Designing a minibinder against a bacterial sugar phosphatase

The site in question poses a mixed chemical problem. An exposed strand edge offers backbone hydrogen bonds, and the helices beside it carry oily side chains interspersed with charged ones. A binder has to cover the oily surface without stranding polar groups away from water.

The target is 3-deoxy-D-manno-octulosonate 8-phosphate phosphatase from an unclassified Bacteroidota bacterium, possibly just one domain of it: MLPVFNIPKTFDCRLLALDVDGVMTDGGMFVTSDQKEMKKFNTRDGMAMKIAARLGIEVGFISNGLMEELIGYRAEMIHVNRYYVGNDKKLPVLEGWCKELGIELSQVAYIGDDINDLDVIRKVGLSACPADATPAVKAEVDFVLRTKGGKGCVREFGEMLGWTR

The starting minibinder has 80 residues: MEEEEEIDVEVVEELKELGLPVLDEKESPELFEKAKELIEEEGIKAKRAVLVKYGNVIFAIILEEDGDIIIHVLEKLEEQ

Predicted structure:
């Protein structure tokens, strides 16, 4: 719990964008012998994203992973309206979402954990990473969370921003 | 009644809100056996497992004893 923290009073969050692996999961890659994947999610993160949505904050997943169907189903499970799975750089994807939503990158919060998140981290209004993110990401984000990826770090982030309803 | 109290409330709410078809073990015994074998092979500490169809994919949704949820692509069905 983060009852006291320094967040700019002027940050008007309209979109929470999230990396999946290493943020919503612990970063482990599980591929069965028939090339079907599995991912483990923390249910408290799911609730935190639902709370953000109830507050009118759009939520979206940006993944350079392999499992569009699984990620889409996770999005459906928790009523997340946006996700991207593919090999594109993440910043152009996020810029496209901002254009669709009529918002600026300064109104985006982002959680990422590895070097493929840095282009977004450098441009968004508020960035964070889990406790076990790579050193390069930790050096660039606004906040290093105390919780590891897959262990409730999205929930910790939401509570830090006051998303508790 | 007792089972409902043992289930993670967040997971139950997610499943109820989706309204997606949950597969019956009697109707799909081979898929359930496949999921059980996966759980054993991967050492998953499953509290509950549910199979759901989403589009042409069968997912195994596995609630772990520690409250985490595993989503696994159990089977991909042919579209045609």
């Amino acid at each position: 719990m983060l009852p006291v923290f320094n967040i700019p009073k002027t940050f008007d969050c309209r979109l929470l964008a999230l990396d999946v692996d290493g943020v919503m999961t612990d970063g482990g890659m599980f591929v069965t012998s028939d090339q079907k994947e599995m991912k483990k999610f923390n249910t408290r993160d799911g609730m935190a994203m639902k709370i953000a949505a109830r507050l009118g904050i759009e939520v979206g997943f940006i993944s350079n992973g392999l499992m569009e169907e699984l990620i889409g189903y996770r999005a459906e499970m928790i009523h997340v309206n946006r996700y991207y799975v593919g090999n594109d750089k993440k910043l152009p994807v996020l810029e496209g979402w901002c254009k669709e939503l009529g918002i600026e990158l300064s109104q985006v919060a982002y959680i990422g954990d590895d070097i493929n998140d840095l282009d977004v981290i450098r441009k968004v209004g508020l960035s964070a990473c889990p406790a076990d993110a790579t050193p390069a990401v930790k050096a660039e984000v606004d906040f290093v969370l105390r919780t590891k990826g897959g262990k409730g770090c999205v929930r910790e982030f939401g509570e830090m921003l006051g998303w508790t309803r | 009644m007792e089972e409902e109290e043992e289930i993670d409330v967040e997971v139950v709410e997610e499943l109820k809100e989706l309204g997606l078809p949950v597969l019956d073990e009697k109707e799909s015994p081979e898929l359930f056996e496949k999921a059980k074998e996966l759980i054993e092979e991967e050492g998953i500490k499953a509290k509950r497992a549910v199979l759901v169809k989403y589009g042409n994919v069968i997912f195994a949704i596995i609630l772990e004893e520690d409250g985490d949820i595993i989503i696994h692509v159990l089977e991909k069905l042919e579209e045609q």

Every structure and every change in binding described here is a prediction, not a measurement. Each round edits the binder that is best so far, the incumbent, and is judged against it.

Round 1. Looking at phenylalanine in place of Glu10, the predicted binding verdict is neutral. The glutamate, in the binder's first helix, only grazes the target's Thr43 and Met47, so there may be little to lose. The variant cannot be placed with confidence, leaving the ring's contacts unknown, and the starting design stays.

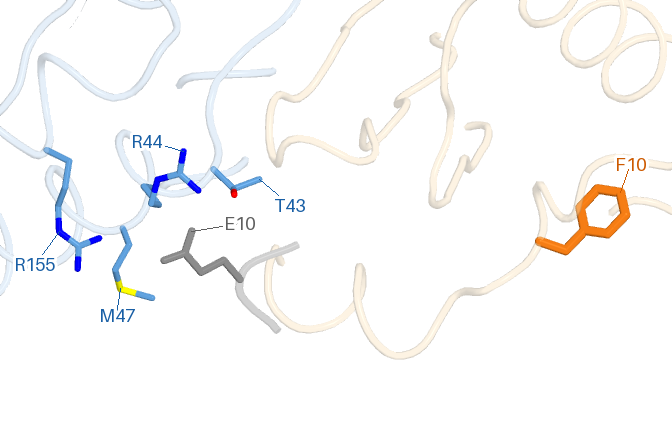
Phenylalanine in place of Glu10, overlaid on the earlier pose near target Thr43 and Met47, with the old side chain gray, the new one orange and target residues blue. Each close-up shows one of several predicted models, with close polar atoms joined by dashes; only those that persist from model to model count as bonds in the text.

Round 2. Glutamine in place of Glu14 and arginine in place of Ile61 — predicted call: no difference. Glu14 brushes the target's Lys50, Arg74 and Met77, while glutamine finds no lasting partner. On the second strand, arginine keeps the isoleucine's contact with target Tyr73 and also reaches Met77, plausibly using its long hydrocarbon stem. Neither edit is kept.

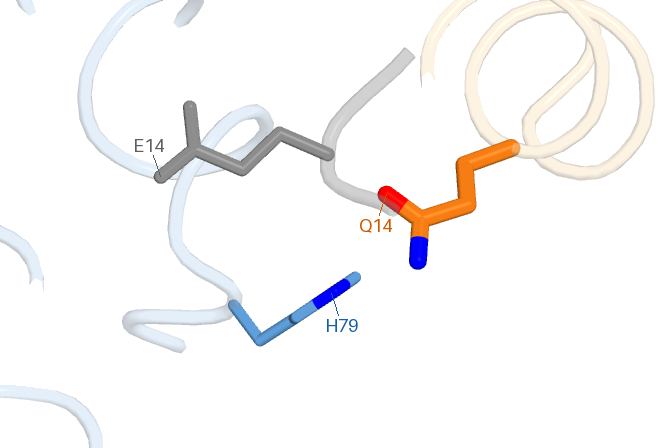
Glutamine in place of Glu14 near target His79, with the old binder overlaid on the new pose.

Round 3. Here phenylalanine in place of Leu18, glutamate in place of Ile71 and tryptophan in place of Val73 lower predicted binding. In the incumbent, Leu18 rests against the target's Tyr73, Glu76 and Met77. Ile71 and Val73 pair their backbone with the target's Lys39 and Glu37, and Ile71 nestles among its Phe41, Leu70, Tyr73, Arg74 and Met77. Burying a charge there is probably costly, but the variant has no reliable pose and either added ring could also be responsible.

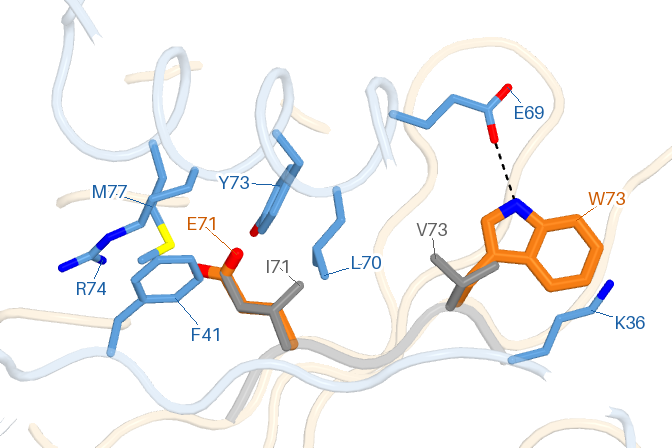
Glutamate in place of Ile71 and tryptophan in place of Val73, with target Lys36, Phe41, Tyr73 and Met77.

Round 4. Looking at threonine in place of Phe59, the computed verdict is unfavorable. The ring extends from the second strand to cover Glu69, Leu70 and Tyr73 on a target helix. A short, partly polar threonine probably cannot span that surface, though the variant's position is too uncertain to confirm this.

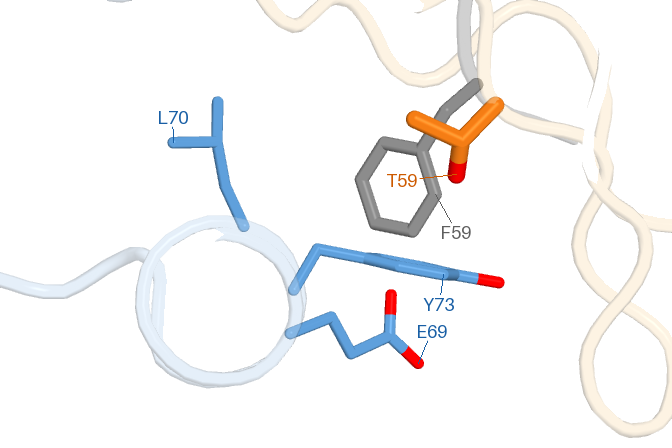
Threonine in place of Phe59, beside target Glu69, Leu70 and Tyr73.

Round 5. Serine in place of Asp8, glutamine in place of His72 and serine in place of Lys76 — predicted call: no difference. Position 8 has no stable contact either way. Glutamine retains the target's Met38 but gives up the histidine's contacts with Thr32, Lys36 and the Glu37 backbone. Ser76 loses a salt bridge to target Glu69. These interactions appear dispensable, and the incumbent stands.

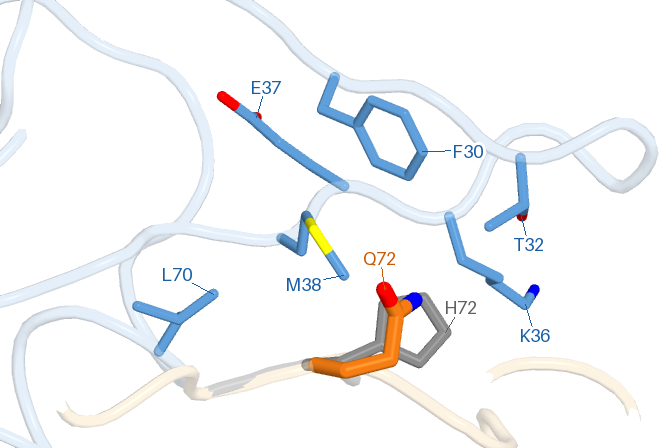
Glutamine in place of His72, with target Thr32, Lys36, Glu37 and Met38.

Round 6. Here lysines in place of Phe59 and Ile71, with tryptophan in place of Val73, reduce predicted binding. No trustworthy pose emerges. Both lysines put charge where hydrophobic side chains meet the target's Leu70 and Tyr73, a likely penalty. The tryptophan is also present in round 3, so its effect cannot be separated from that of a charge at position 71.

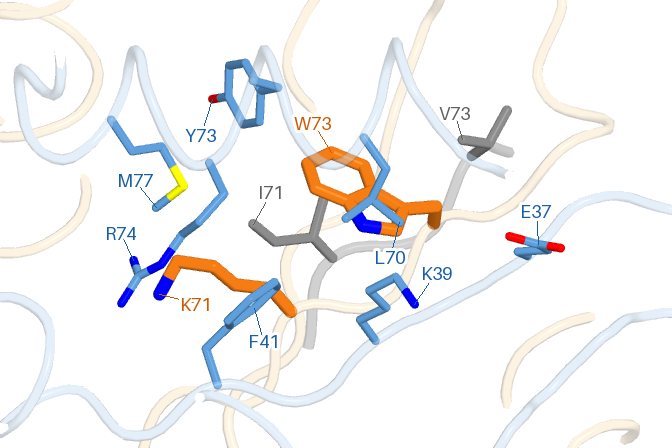
Lysine in place of Ile71 and tryptophan in place of Val73, overlaid on the earlier pose near target Glu37, Phe41 and Met77.

Round 7. Looking at isoleucine in place of Leu15, asparagine in place of Glu42 and histidine in place of Tyr54, the predicted verdict is favorable. On the first strand, histidine preserves the tyrosine's packing against target Tyr73 and Glu76 and adds a hydrogen bond to that glutamate. Position 42, in the second helix, trades firm contact with target Met38 for light contact spread over it and the Phe30 to Thr32 loop. Position 15 makes no steady contact. The hydrogen bond is an appealing explanation, but no edit is tested alone. All three enter the new incumbent.

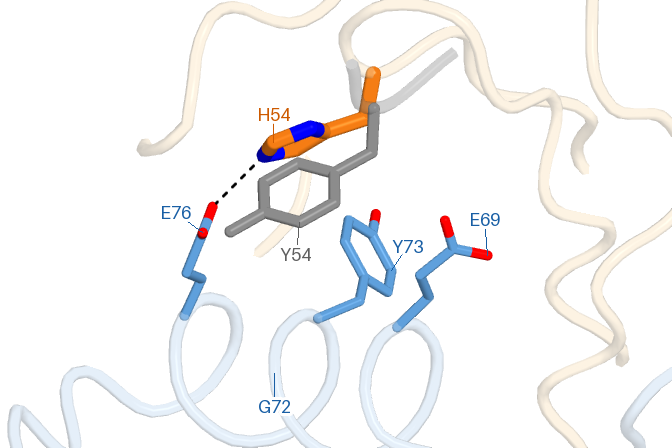
Histidine in place of Tyr54, beside target Tyr73 and Glu76.

Round 8. Lysine in place of Gly55 — computed call: no difference. The loop glycine has no regular partner, and lysine merely skims the target's Glu76, while binder His54 loses its packing against that residue. An opposite charge nearby does not guarantee a salt bridge, and the edit is dropped.

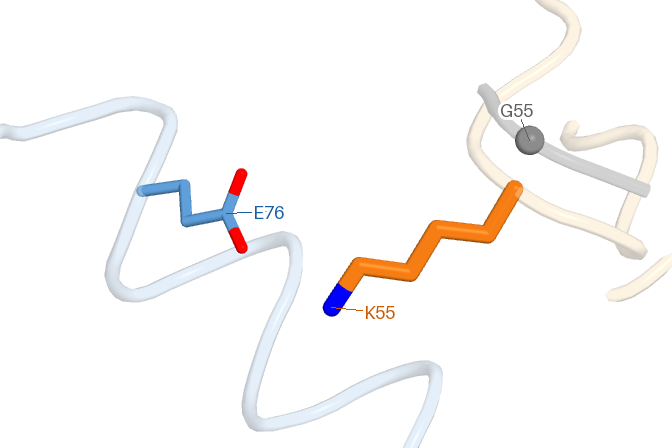
Lysine in place of Gly55, near target Glu76.

Round 9. Here methionine in place of Glu10 and serine in place of Phe59 weaken predicted binding, and the pose becomes uncertain. In this incumbent, Glu10 touches target Met47 and forms a salt bridge with Lys50, which methionine cannot reproduce. Serine removes the ring covering target Glu69 and Tyr73. Round 4 makes that loss the likelier cause.

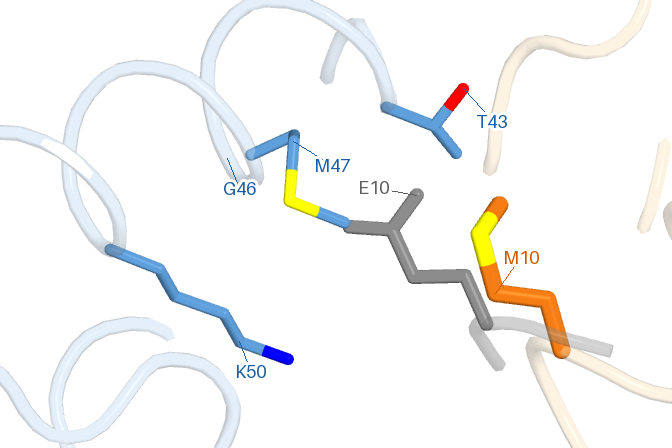
Methionine in place of Glu10, with target Thr43, Met47 and Lys50.

Round 10. Looking at leucine in place of His72, the modelled binding verdict is favorable. This third-strand position gives up hydrogen bonds to the target's Asp34 and Glu37 backbone but still lies against Lys36 and Met38. Methionine and the stem of a lysine are both greasy, so leucine probably suits them better than a polar ring. Binder Val73 also gains contact with target Leu70. The variant becomes the incumbent.

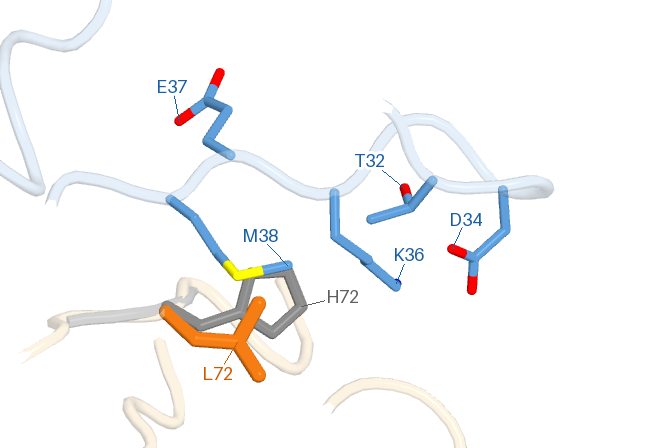
Leucine in place of His72, with target Asp34, Lys36, Glu37 and Met38.

Round 11. Asparagine in place of Glu10, glutamine in place of Glu41 and leucine in place of Ile71 — predicted call: no difference. The salt bridge to target Lys50 goes, as do the hydrogen bonds from position 41 to target Ser33. Leucine reproduces the isoleucine's backbone pairing and packing, suggesting that this pocket accepts either shape of aliphatic side chain. Nothing carries forward.

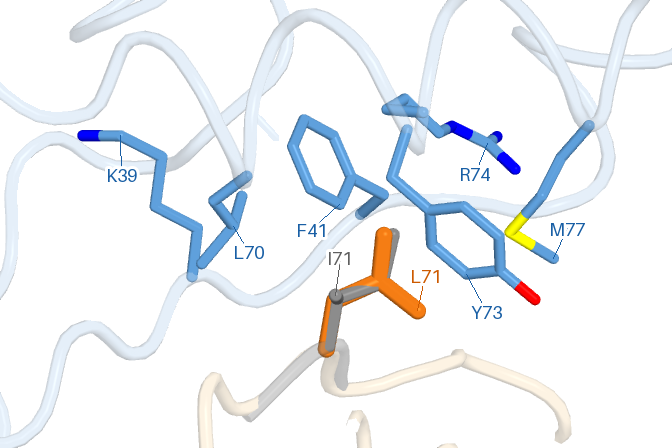
Leucine in place of Ile71, among target Phe41, Leu70, Tyr73 and Met77.

Round 12. Here isoleucine in place of Lys34 and alanine in place of Leu38 raise predicted binding. Both sit in the second helix. Isoleucine removes a positive charge close to the target's Lys36, probably easing repulsion. Alanine touches target Met38, whereas leucine leaned on Thr32 and Lys36. The smaller residue may let the binder settle, since its Asn42 now meets target Val31 and its Phe59 regains target Leu70. The pair joins the incumbent and shares the credit.

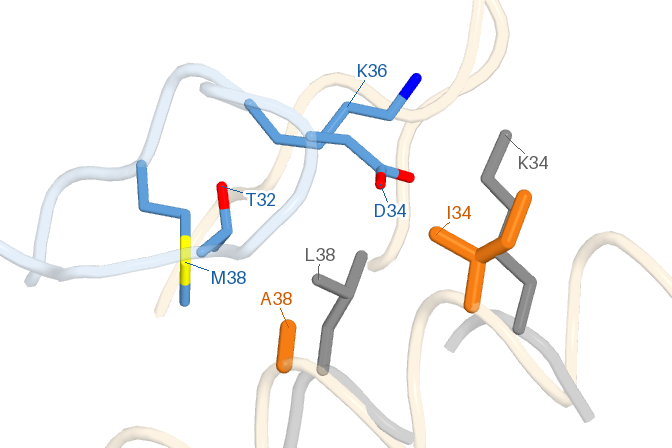
Alanine in place of Leu38 and isoleucine in place of Lys34, with target Thr32, Asp34, Lys36 and Met38.

Round 13. Looking at leucine in place of Ile7 and glycine in place of Leu72, the predicted verdict is unfavorable. Leu7 gains a contact with target Thr43, but glycine has no side chain to lay across Lys36 and Met38. The contacts with target Val31 and Leu70 gained in the previous round also disappear. Glycine is the likelier culprit, since it both removes packing and tends to loosen a strand.

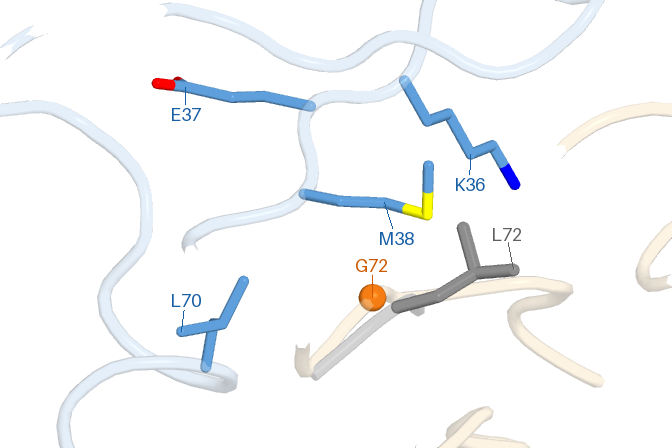
Glycine in place of Leu72, with target Lys36, Glu37, Met38 and Leu70.

Round 14. Phenylalanine in place of Leu20, asparagine in place of Phe59 and aspartate in place of Leu72 — computed call: far worse. The loop residue at position 20 still touches target Tyr73. Asn59, however, hardly reaches that tyrosine and abandons Glu69 and Leu70, while Asp72 loses target Lys36 and sets a charge against Met38. Making two hydrophobic contacts polar at once may explain the size of the drop.

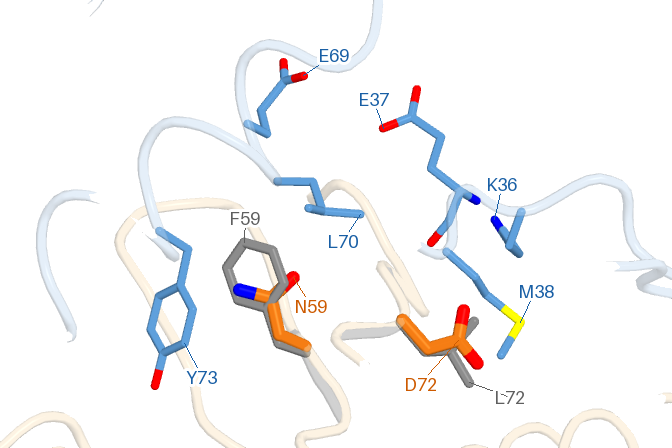
Aspartate in place of Leu72 and asparagine in place of Phe59, with target Lys36, Met38, Leu70 and Tyr73.

Round 15. Here lysine in place of Gly55 and asparagine in place of Ile61 strengthen predicted binding. Lysine now forms a salt bridge with the target's Glu76. Asparagine stays against target Tyr73 and adds a hydrogen bond that isoleucine cannot make, although binder Leu20 loses touch with that ring. Since lysine alone is neutral in round 8, the gain may come from asparagine, the combination or the changed background. Both edits pass into the incumbent.

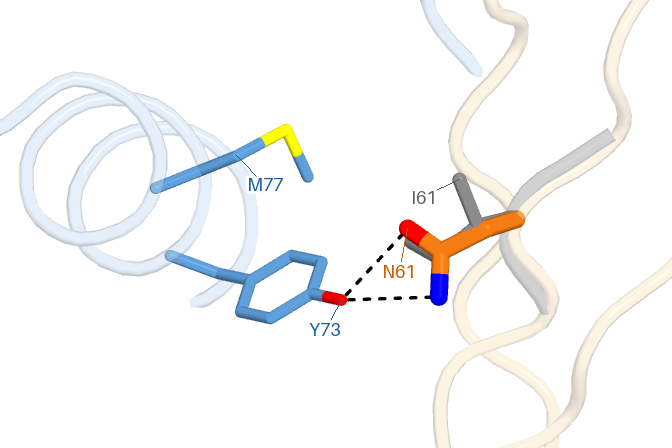
Asparagine in place of Ile61, beside target Tyr73 and Met77.

Round 16. Looking at serines in place of Gly67 and Ile69, the predicted verdict is strongly unfavorable. At the start of the third strand, the Gly67 backbone hydrogen-bonds to target Thr43. Ile69 pairs with the backbone of target Phe41 and packs against that residue, Thr43 and Met77. Serine could crowd the first position or leave the second underfilled, but without a dependable pose the cause stays open.

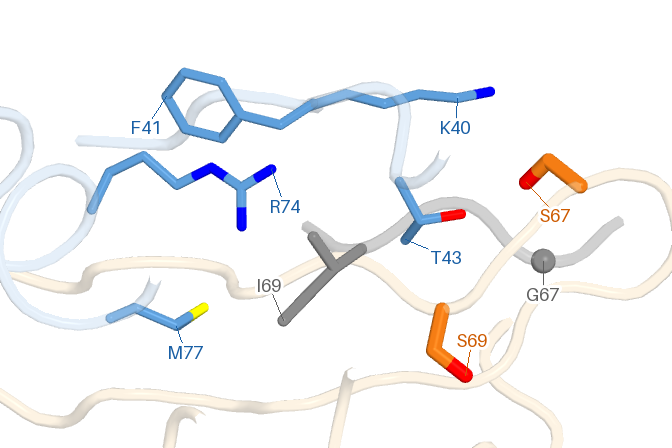
Serines in place of Ile69 and Gly67, overlaid on the earlier pose near target Phe41, Thr43 and Met77.

Round 17. Lysine in place of Glu37, isoleucine in place of Arg48 and valine in place of Ile69 — predicted call: no difference. The new lysine hydrogen-bonds to target Ser33 and forms a salt bridge with Asp34, while position 48 remains out of contact. Valine keeps the backbone pairing with target Phe41 but loses the side-chain packing. Gains and losses may cancel, or the pairing may matter most. The incumbent holds.

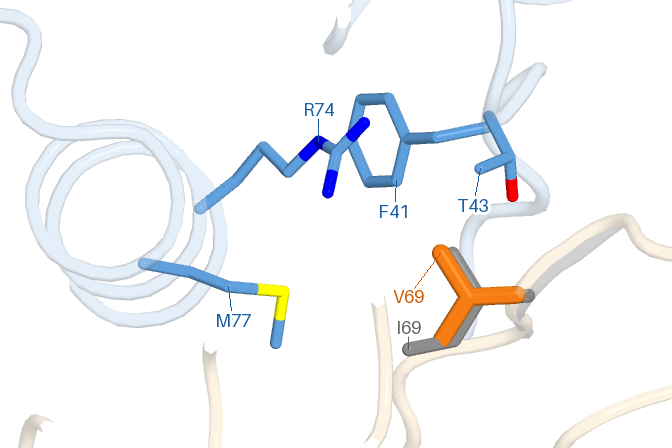
Valine in place of Ile69, with target Phe41, Thr43 and Met77.

Round 18. Here leucine in place of Ile7 keeps predicted binding steady, and it is not retained. This first-helix position picks up a contact with target Arg44, while binder Ile71 loses one with target Met77. The neutral result supports blaming glycine in round 13, although the background has since changed.

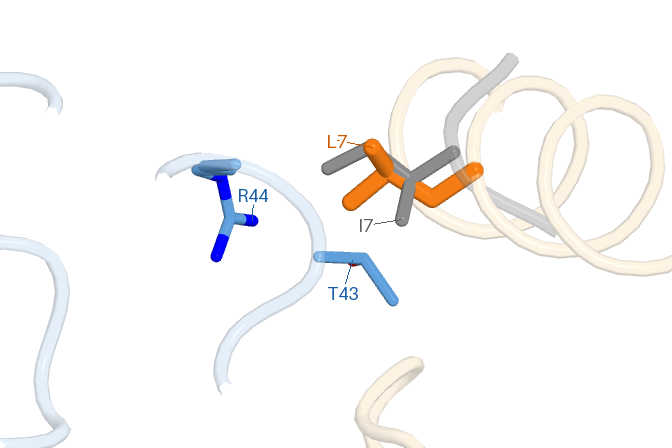
Leucine in place of Ile7, near target Thr43 and Arg44.

The best design overall comes from round 15 and carries the edits of rounds 7, 10, 12 and 15. It has a confidently modelled interface and is predicted to bind far better than the start.

Its sequence is: MEEEEEIDVEVVEEIKELGLPVLDEKESPELFEIAKEAIEENGIKAKRAVLVKHKNVIFANILEEDGDIIILVLEKLEEQ

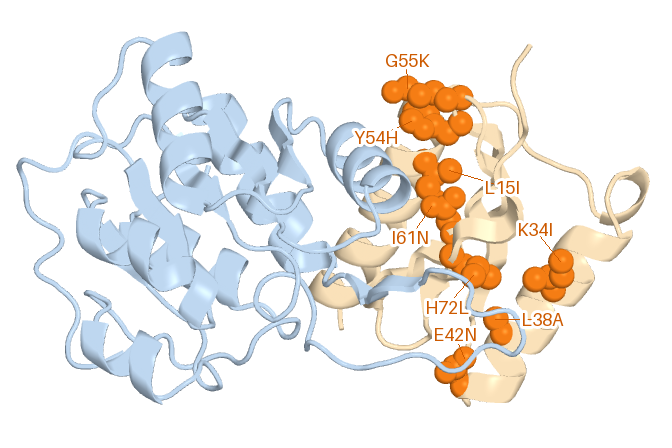
The final complex, with the target pale blue, the binder pale orange and side chains that differ from the start as orange spheres.

The predictions favor a binder whose third strand pairs with the target's Glu37, Lys39 and Phe41 and carries hydrophobic side chains on both faces. That means isoleucine or leucine at binder position 71, isoleucine or perhaps valine at 69, and leucine at 72 over the target's Lys36 and Met38. They also favor keeping Gly67, and keeping Phe59 against the target helix, since every variant that replaces this ring fares worse.

Around that core, the favored binder offers polar partners: His54 and Lys55 for target Glu76, and Asn61 for target Tyr73. Its second helix has an uncharged residue at 34, a small one at 38 and asparagine at 42, though these choices are all supported only in combination. The predictions argue against small or polar residues at 59, charge at 71, glycine or aspartate at 72, and serines at 67 and 69 together, and they leave tryptophan at 73 under suspicion.